# Side-chain swaps in a nanobody against a rhodanese domain-containing protein

The target was a rhodanese domain-containing protein from Pseudomonadota.

Target sequence: MRPVTVPELRLWQGGALPHTLIDVRRAAARAADGTEIAGSRWEDPARWLDWKDEVAGDALVLLYCAHGQEISQGLAAALRAMGCDARHLLGGIAAWKAGEAPVADIETPSRQAAGGGD

Starting nanobody sequence: EVQLVESGGGLVQAGGSLRLSCAASGFSLRGAVVDWYRQAPGKQRVVVASIIGGDIPSYSNSVKGRFTISRDNAKNTVYLQMNSLKPEDTAVYYCAALRYNDGTLEFEFYWGQGTQVTVSS

All structures and outcomes here were predicted, and none was measured.

## S58F and F107T

The starting nanobody, numbered sequentially, was the first baseline. Its CDR2 Ser58 hydrogen-bonded to the backbone of target Ala46, Trp48 and Leu49, while its CDR3 Phe107 lay against target Ala77 and Arg80. With S58F and F107T, computed binding went down sharply. No reliable complex emerged, perhaps because phenylalanine cannot replace serine's hydrogen bonds and threonine covers less surface than a ring.

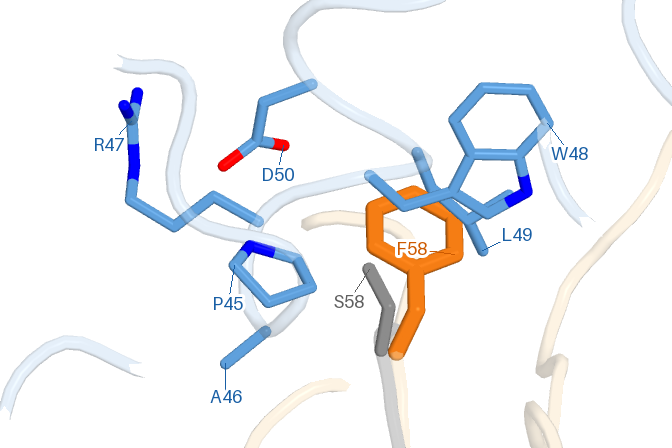
S58F overlaid on the baseline pose near target Ala46, Trp48 and Leu49, with the old side chain gray, the new one orange and target residues blue. In every panel, a dashed line is a polar contact in that particular model; only those that persist from model to model count as bonds in the text.

## S58M and L98I

Methionine replaced the binder's hydrogen-bonding Ser58, and isoleucine replaced CDR3 Leu98, which rested on target Ala77 and Ala78. The variant underperformed badly in silico, and its placement was uncertain. Losing the hydroxyl, or branching close to the backbone at 98, may have spoiled the fit.

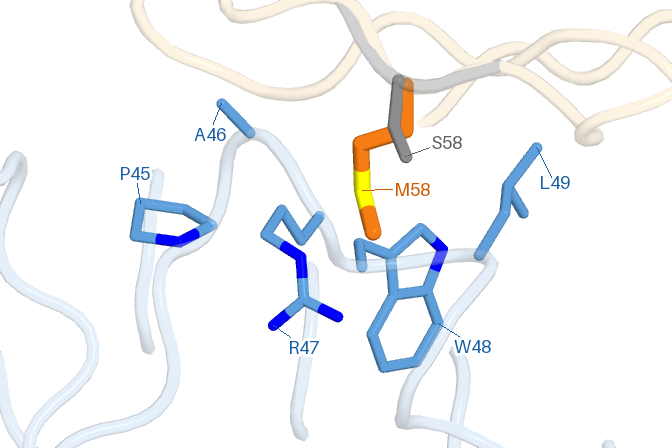
S58M overlaid on the baseline pose beside target Pro45 through Leu49.

## G53N and G54L

Two CDR2 glycines gained side chains: Gly53 had grazed target Glu70 and Ile71, and Gly54's backbone had hydrogen-bonded to target Arg26. The pair was predicted to impair binding severely. The model found no dependable pose, possibly through crowding or loop strain.

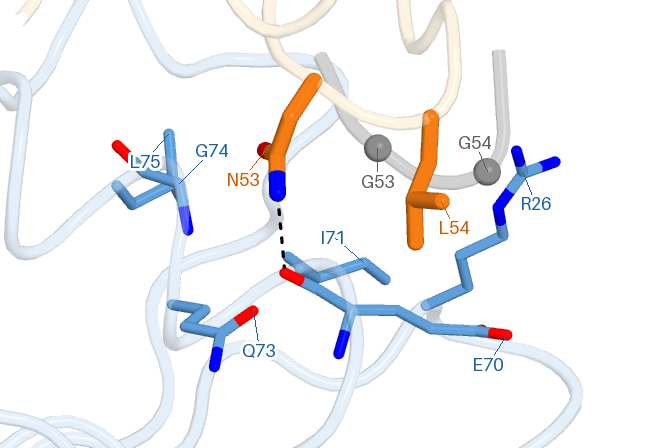
G53N and G54L near target Arg26, Glu70 and Ile71.

## V33T and P57I

CDR1 Val33, which sat against target Gly74, became threonine, and CDR2 Pro57, which skimmed target Ala46, became isoleucine. Computed binding went far down, leaving no trustworthy contacts. A buried hydroxyl or the loss of proline's rigidity could have been responsible.

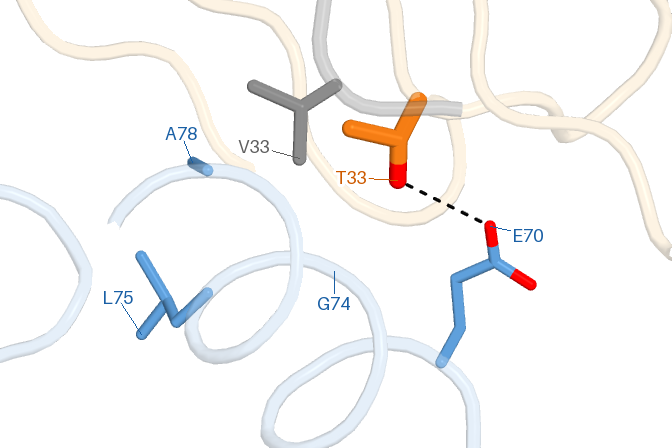
V33T near target Gly74, Leu75 and Ala78.

## G54L and F107W

Leucine replaced binder Gly54, the partner of target Arg26, and tryptophan replaced binder Phe107, which covered target Ala77 and Arg80. This variant far outperformed the baseline in silico, and both swaps were carried forward.

Trp107 lay across target Gln73, Gly74 and Ala77, whereas Leu54 only brushed target Glu70 and lacked the Arg26 bond. Binder Ile52 gained contact with target Trp48. Binder Ser58 lost its packing against target Leu49, as did binder Tyr100 against target Met1 and Gln73. Glycine and alanine leave a shallow patch on a helix that plausibly suits a broad indole ring, although neither swap was tested alone.

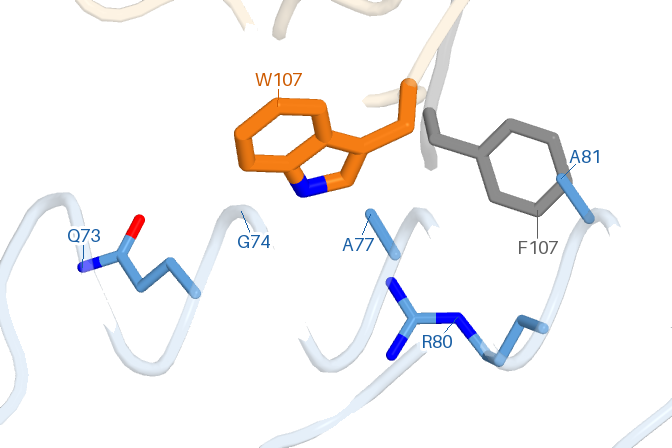
F107W beside target Gln73, Gly74, Ala77 and Arg80.

## I52W and L98W

Tryptophans replaced binder Ile52, which touched target Trp48 and Leu75, and binder Leu98, which touched target Ala77 and Ala78. Against the new baseline, computed binding went down steeply. No convincing pose formed, suggesting that at least one site lacked room for the ring.

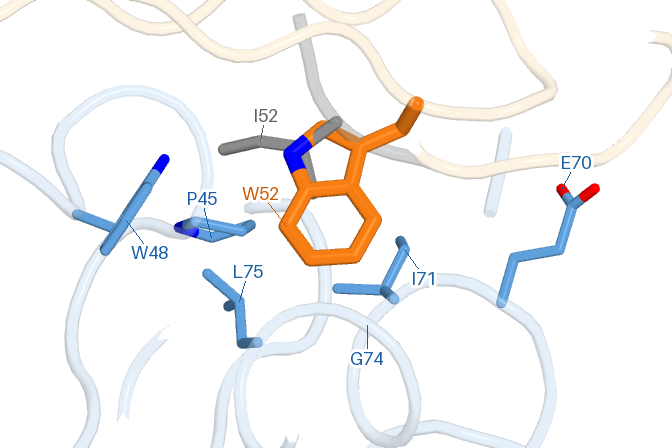
I52W among target Pro45, Trp48, Ile71 and Leu75.

## R30S and P57K

CDR1 Arg30, without a stable target contact, became serine, and binder Pro57, at the edge of target Ala46, became lysine. These swaps were predicted to impair binding greatly. Ser30 grazed target Glu70, Lys57 grazed Ala46, and target Trp48 traded its contact with binder Ile52 for packing and a hydrogen bond with binder Ser50. These shifts did not explain so large a loss.

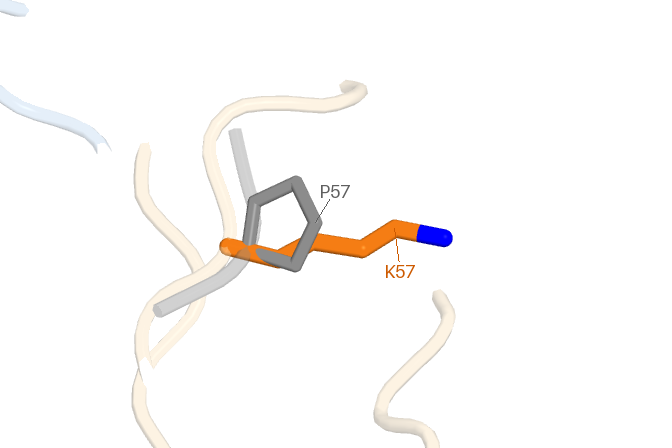
P57K, with no target residue close enough to be drawn.

## G31E and Y59V

Binder Gly31, in faint contact with target Glu70, became glutamate, and binder Tyr59, just reaching target Leu49 and Asp50, became valine. In silico, the variant underperformed by a wide margin. It could not be placed reliably, so repulsion from Glu70 and lost support for CDR2 remained conjectures.

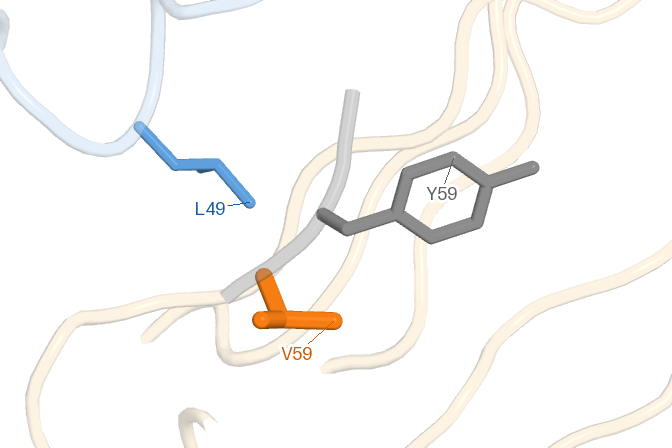
Y59V beside target Leu49.

## I56W and F109I

Tryptophan replaced CDR2 Ile56, which nestled among target Arg26, Pro45, Ala46 and Ile71, and isoleucine replaced CDR3 Phe109, which met target Ala81. Computed binding went down heavily, with no dependable complex. The ring may have overfilled its niche, or the smaller residue at 109 may have left a gap.

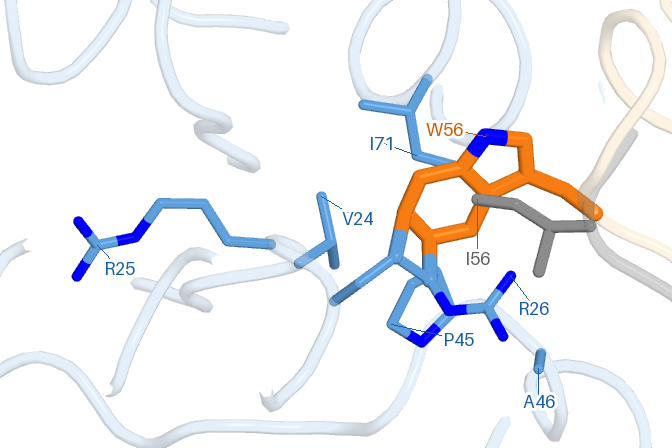
I56W among target Arg26, Pro45, Ala46 and Ile71.

## G31N and P57T

Binder Gly31 and Pro57, which lightly touched target Glu70 and Ala46 respectively, became asparagine and threonine. The variant greatly underperformed the baseline in silico. Both contacts stayed marginal, while binder Ile56 lost its packing against Ala46 and binder Ser58 regained its own against target Leu49. Proline may have helped position neighboring Ile56.

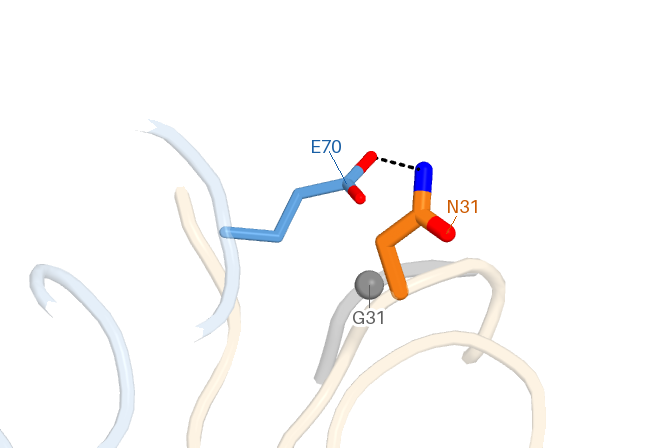
G31N beside target Glu70.

## I52Y and Y59T

Tyrosine replaced binder Ile52, next to target Trp48 and Leu75, and threonine replaced binder Tyr59, on the fringe of target Leu49 and Asp50. Together they were predicted to impair binding strongly. The pose was unresolved, and as with I52W, a ring at 52 may have been too bulky.

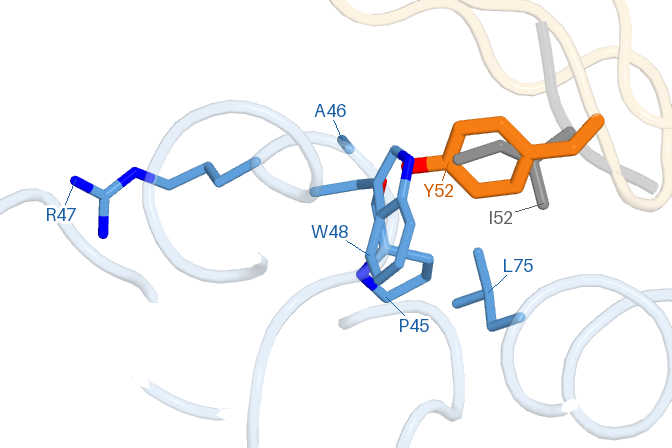
I52Y overlaid on the baseline pose near target Pro45, Trp48 and Leu75.

## V33I and P57L

Binder Val33, against target Gly74, grew to isoleucine, and binder Pro57, scarcely reaching target Ala46, became leucine. Computed binding went down, though less than in the earlier losses. Ile33 kept Gly74 and added target Leu75, while Leu57 stayed peripheral. The added contact may have been crowding, or may have been outweighed by losing proline.

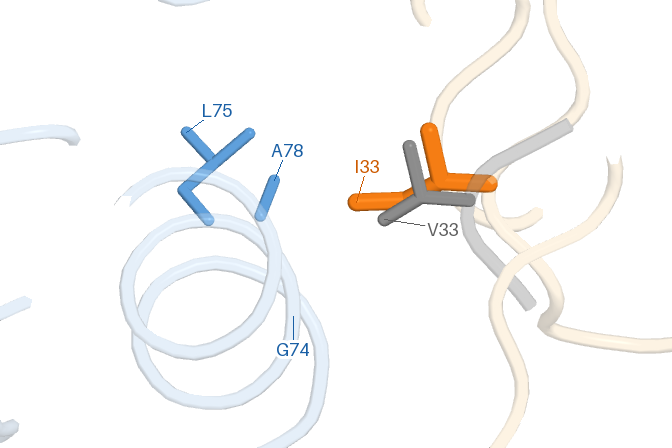
V33I near target Gly74, Leu75 and Ala78.

## S58R and L98P

Arginine replaced binder Ser58, still bonded to the target backbone at Ala46, Trp48 and Leu49, and proline replaced binder Leu98, over target Ala77 and Ala78. The result underperformed severely in silico and gave no credible pose. Arginine was probably too long for the serine's site, and proline may have distorted CDR3.

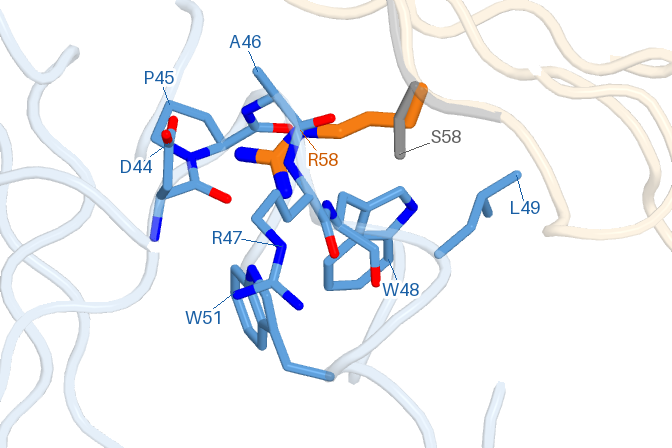
S58R overlaid on the baseline pose near target Ala46, Trp48 and Leu49.

## G53P and L105G

Proline replaced binder Gly53, which grazed target Glu70, and glycine replaced CDR3 Leu105, which had no lasting target contact in this baseline. The pair was predicted to improve binding, and both swaps joined the baseline.

Pro53 settled against Glu70, while Gly105 made no steady contact. Binder Leu54 now packed against target Glu70 and Ile71, and binder Ile52 reached target Pro45. Proline restricts the backbone and may have held CDR2 in a closer-fitting shape, though a contribution from L105G could not be excluded.

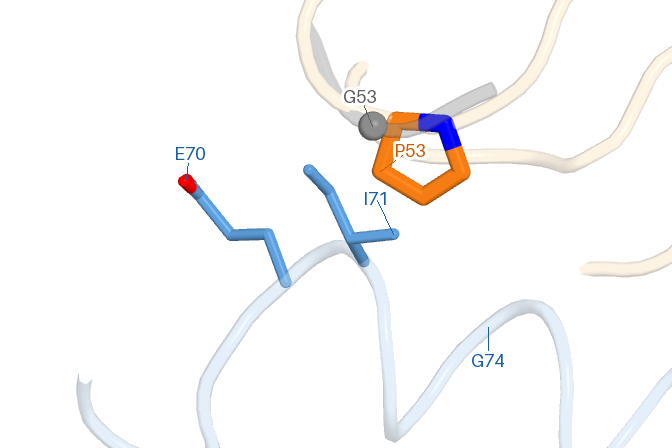
G53P near target Glu70, Ile71 and Gly74.

## I52V and I56Y

Binder Ile52, now touching target Pro45, Trp48 and Leu75, shrank to valine, and binder Ile56, among target Arg26, Pro45, Ala46 and Ile71, became tyrosine. Computed binding went far down from the updated baseline. No secure pose remained, perhaps reflecting a cavity at 52 or crowding at 56.

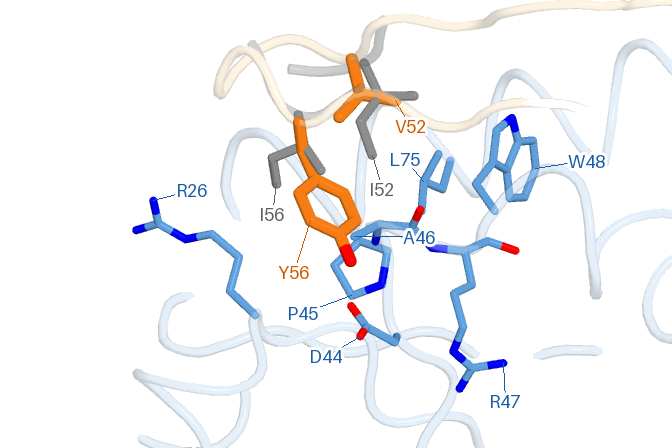
I52V and I56Y overlaid on the baseline pose near target Arg26, Pro45, Trp48 and Leu75.

## P53I and W107S

Isoleucine replaced binder Pro53, against target Glu70, and serine replaced binder Trp107, across target Gln73, Gly74 and Ala77. These swaps were predicted to impair binding substantially. Ile53 touched Glu70 and Gly74, while Ser107 met target Ala81 and hydrogen-bonded to its backbone. Binder Leu98 also moved to Ala81, and binder Val33 lost Gly74, suggesting that the nanobody had slipped along the helix.

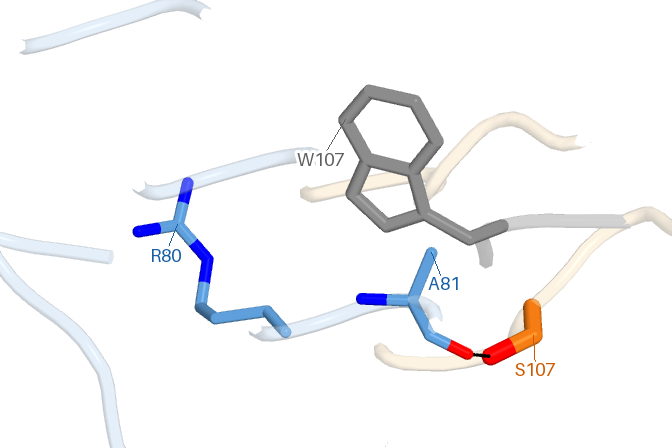
W107S near target Arg80 and Ala81, with the baseline binder overlaid on the variant's pose.

## S58N and W107L

Binder Ser58, which touched target Trp48 and Leu49 and bonded to the latter's backbone, became asparagine. Binder Trp107, over target Gln73, Gly74 and Ala77, became leucine. In silico, the variant underperformed heavily.

Asn58 hydrogen-bonded to the target backbone at Pro45, Arg47, Trp48 and Leu49, and Leu107 sat on target Ala77, Arg80 and Ala81. However, binder Lys64 lost its salt bridge to target Asp50, and binder Val33 left Gly74. The added hydrogen bonds apparently could not offset a displaced interface.

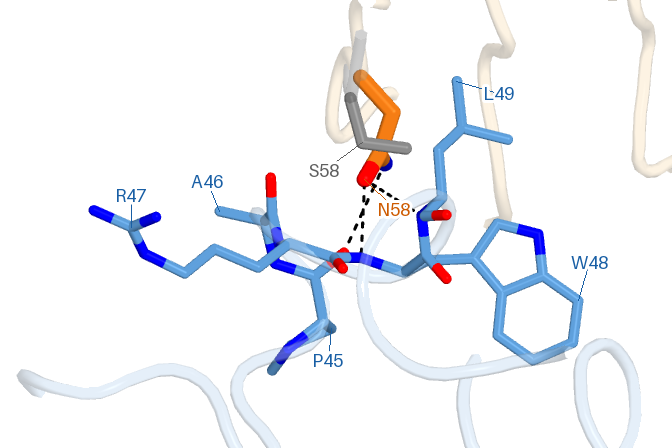
S58N beside target Pro45 through Leu49.

## I56Q and L98W

Glutamine replaced binder Ile56, among target Arg26, Pro45, Ala46 and Ile71, and tryptophan replaced binder Leu98, on target Ala77 and Ala78. Computed binding went down sharply, without a reliable pose. An amide may have been too polar for the first site, or an indole too large for the second.

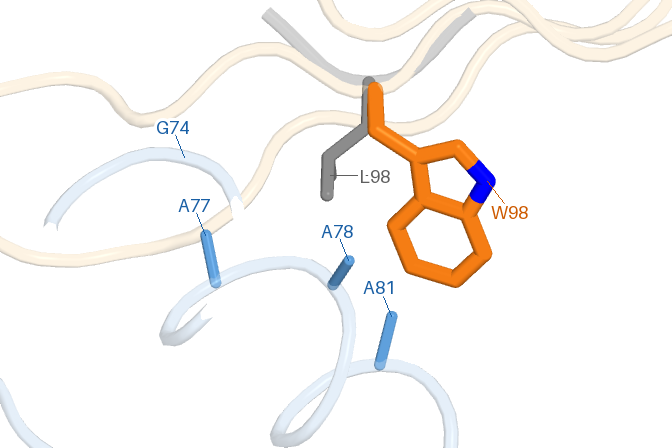
L98W overlaid on the baseline pose near target Gly74, Ala77, Ala78 and Ala81.

## The final design and what the target favored

The best design carried G53P, G54L, L105G and F107W. It far outperformed the start in silico, and its interface was predicted with confidence.

Final nanobody sequence: EVQLVESGGGLVQAGGSLRLSCAASGFSLRGAVVDWYRQAPGKQRVVVASIIPLDIPSYSNSVKGRFTISRDNAKNTVYLQMNSLKPEDTAVYYCAALRYNDGTGEWEFYWGQGTQVTVSS

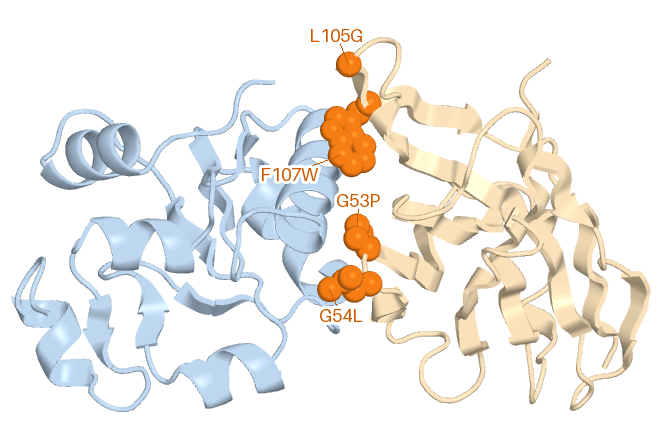
The final complex, with the target pale blue, the binder pale orange and side chains differing from the start as orange spheres.

The predictions favored nonpolar cover for the target helix from Glu70 to Ala78. The binder supplied a broad ring at Trp107, medium aliphatic side chains at Val33 and Leu98, and Pro53 and Leu54 near target Glu70. Around target Pro45 to Asp50, the models favored the binder's branched Ile52 and Ile56 and its small, hydrogen-bonding Ser58. Framework Val47 and Ser50 met target Leu49, and the binder's positively charged Lys64 paired with target Asp50.

The predictions disfavored variants with aromatic rings at binder positions 52, 56 or 98, larger residues at 58, smaller ones at 107, or replacements for the lightly contacting Gly31, Pro57 and Tyr59. Because every swap came with a partner, these preferences were inferred from recurring patterns across the variants.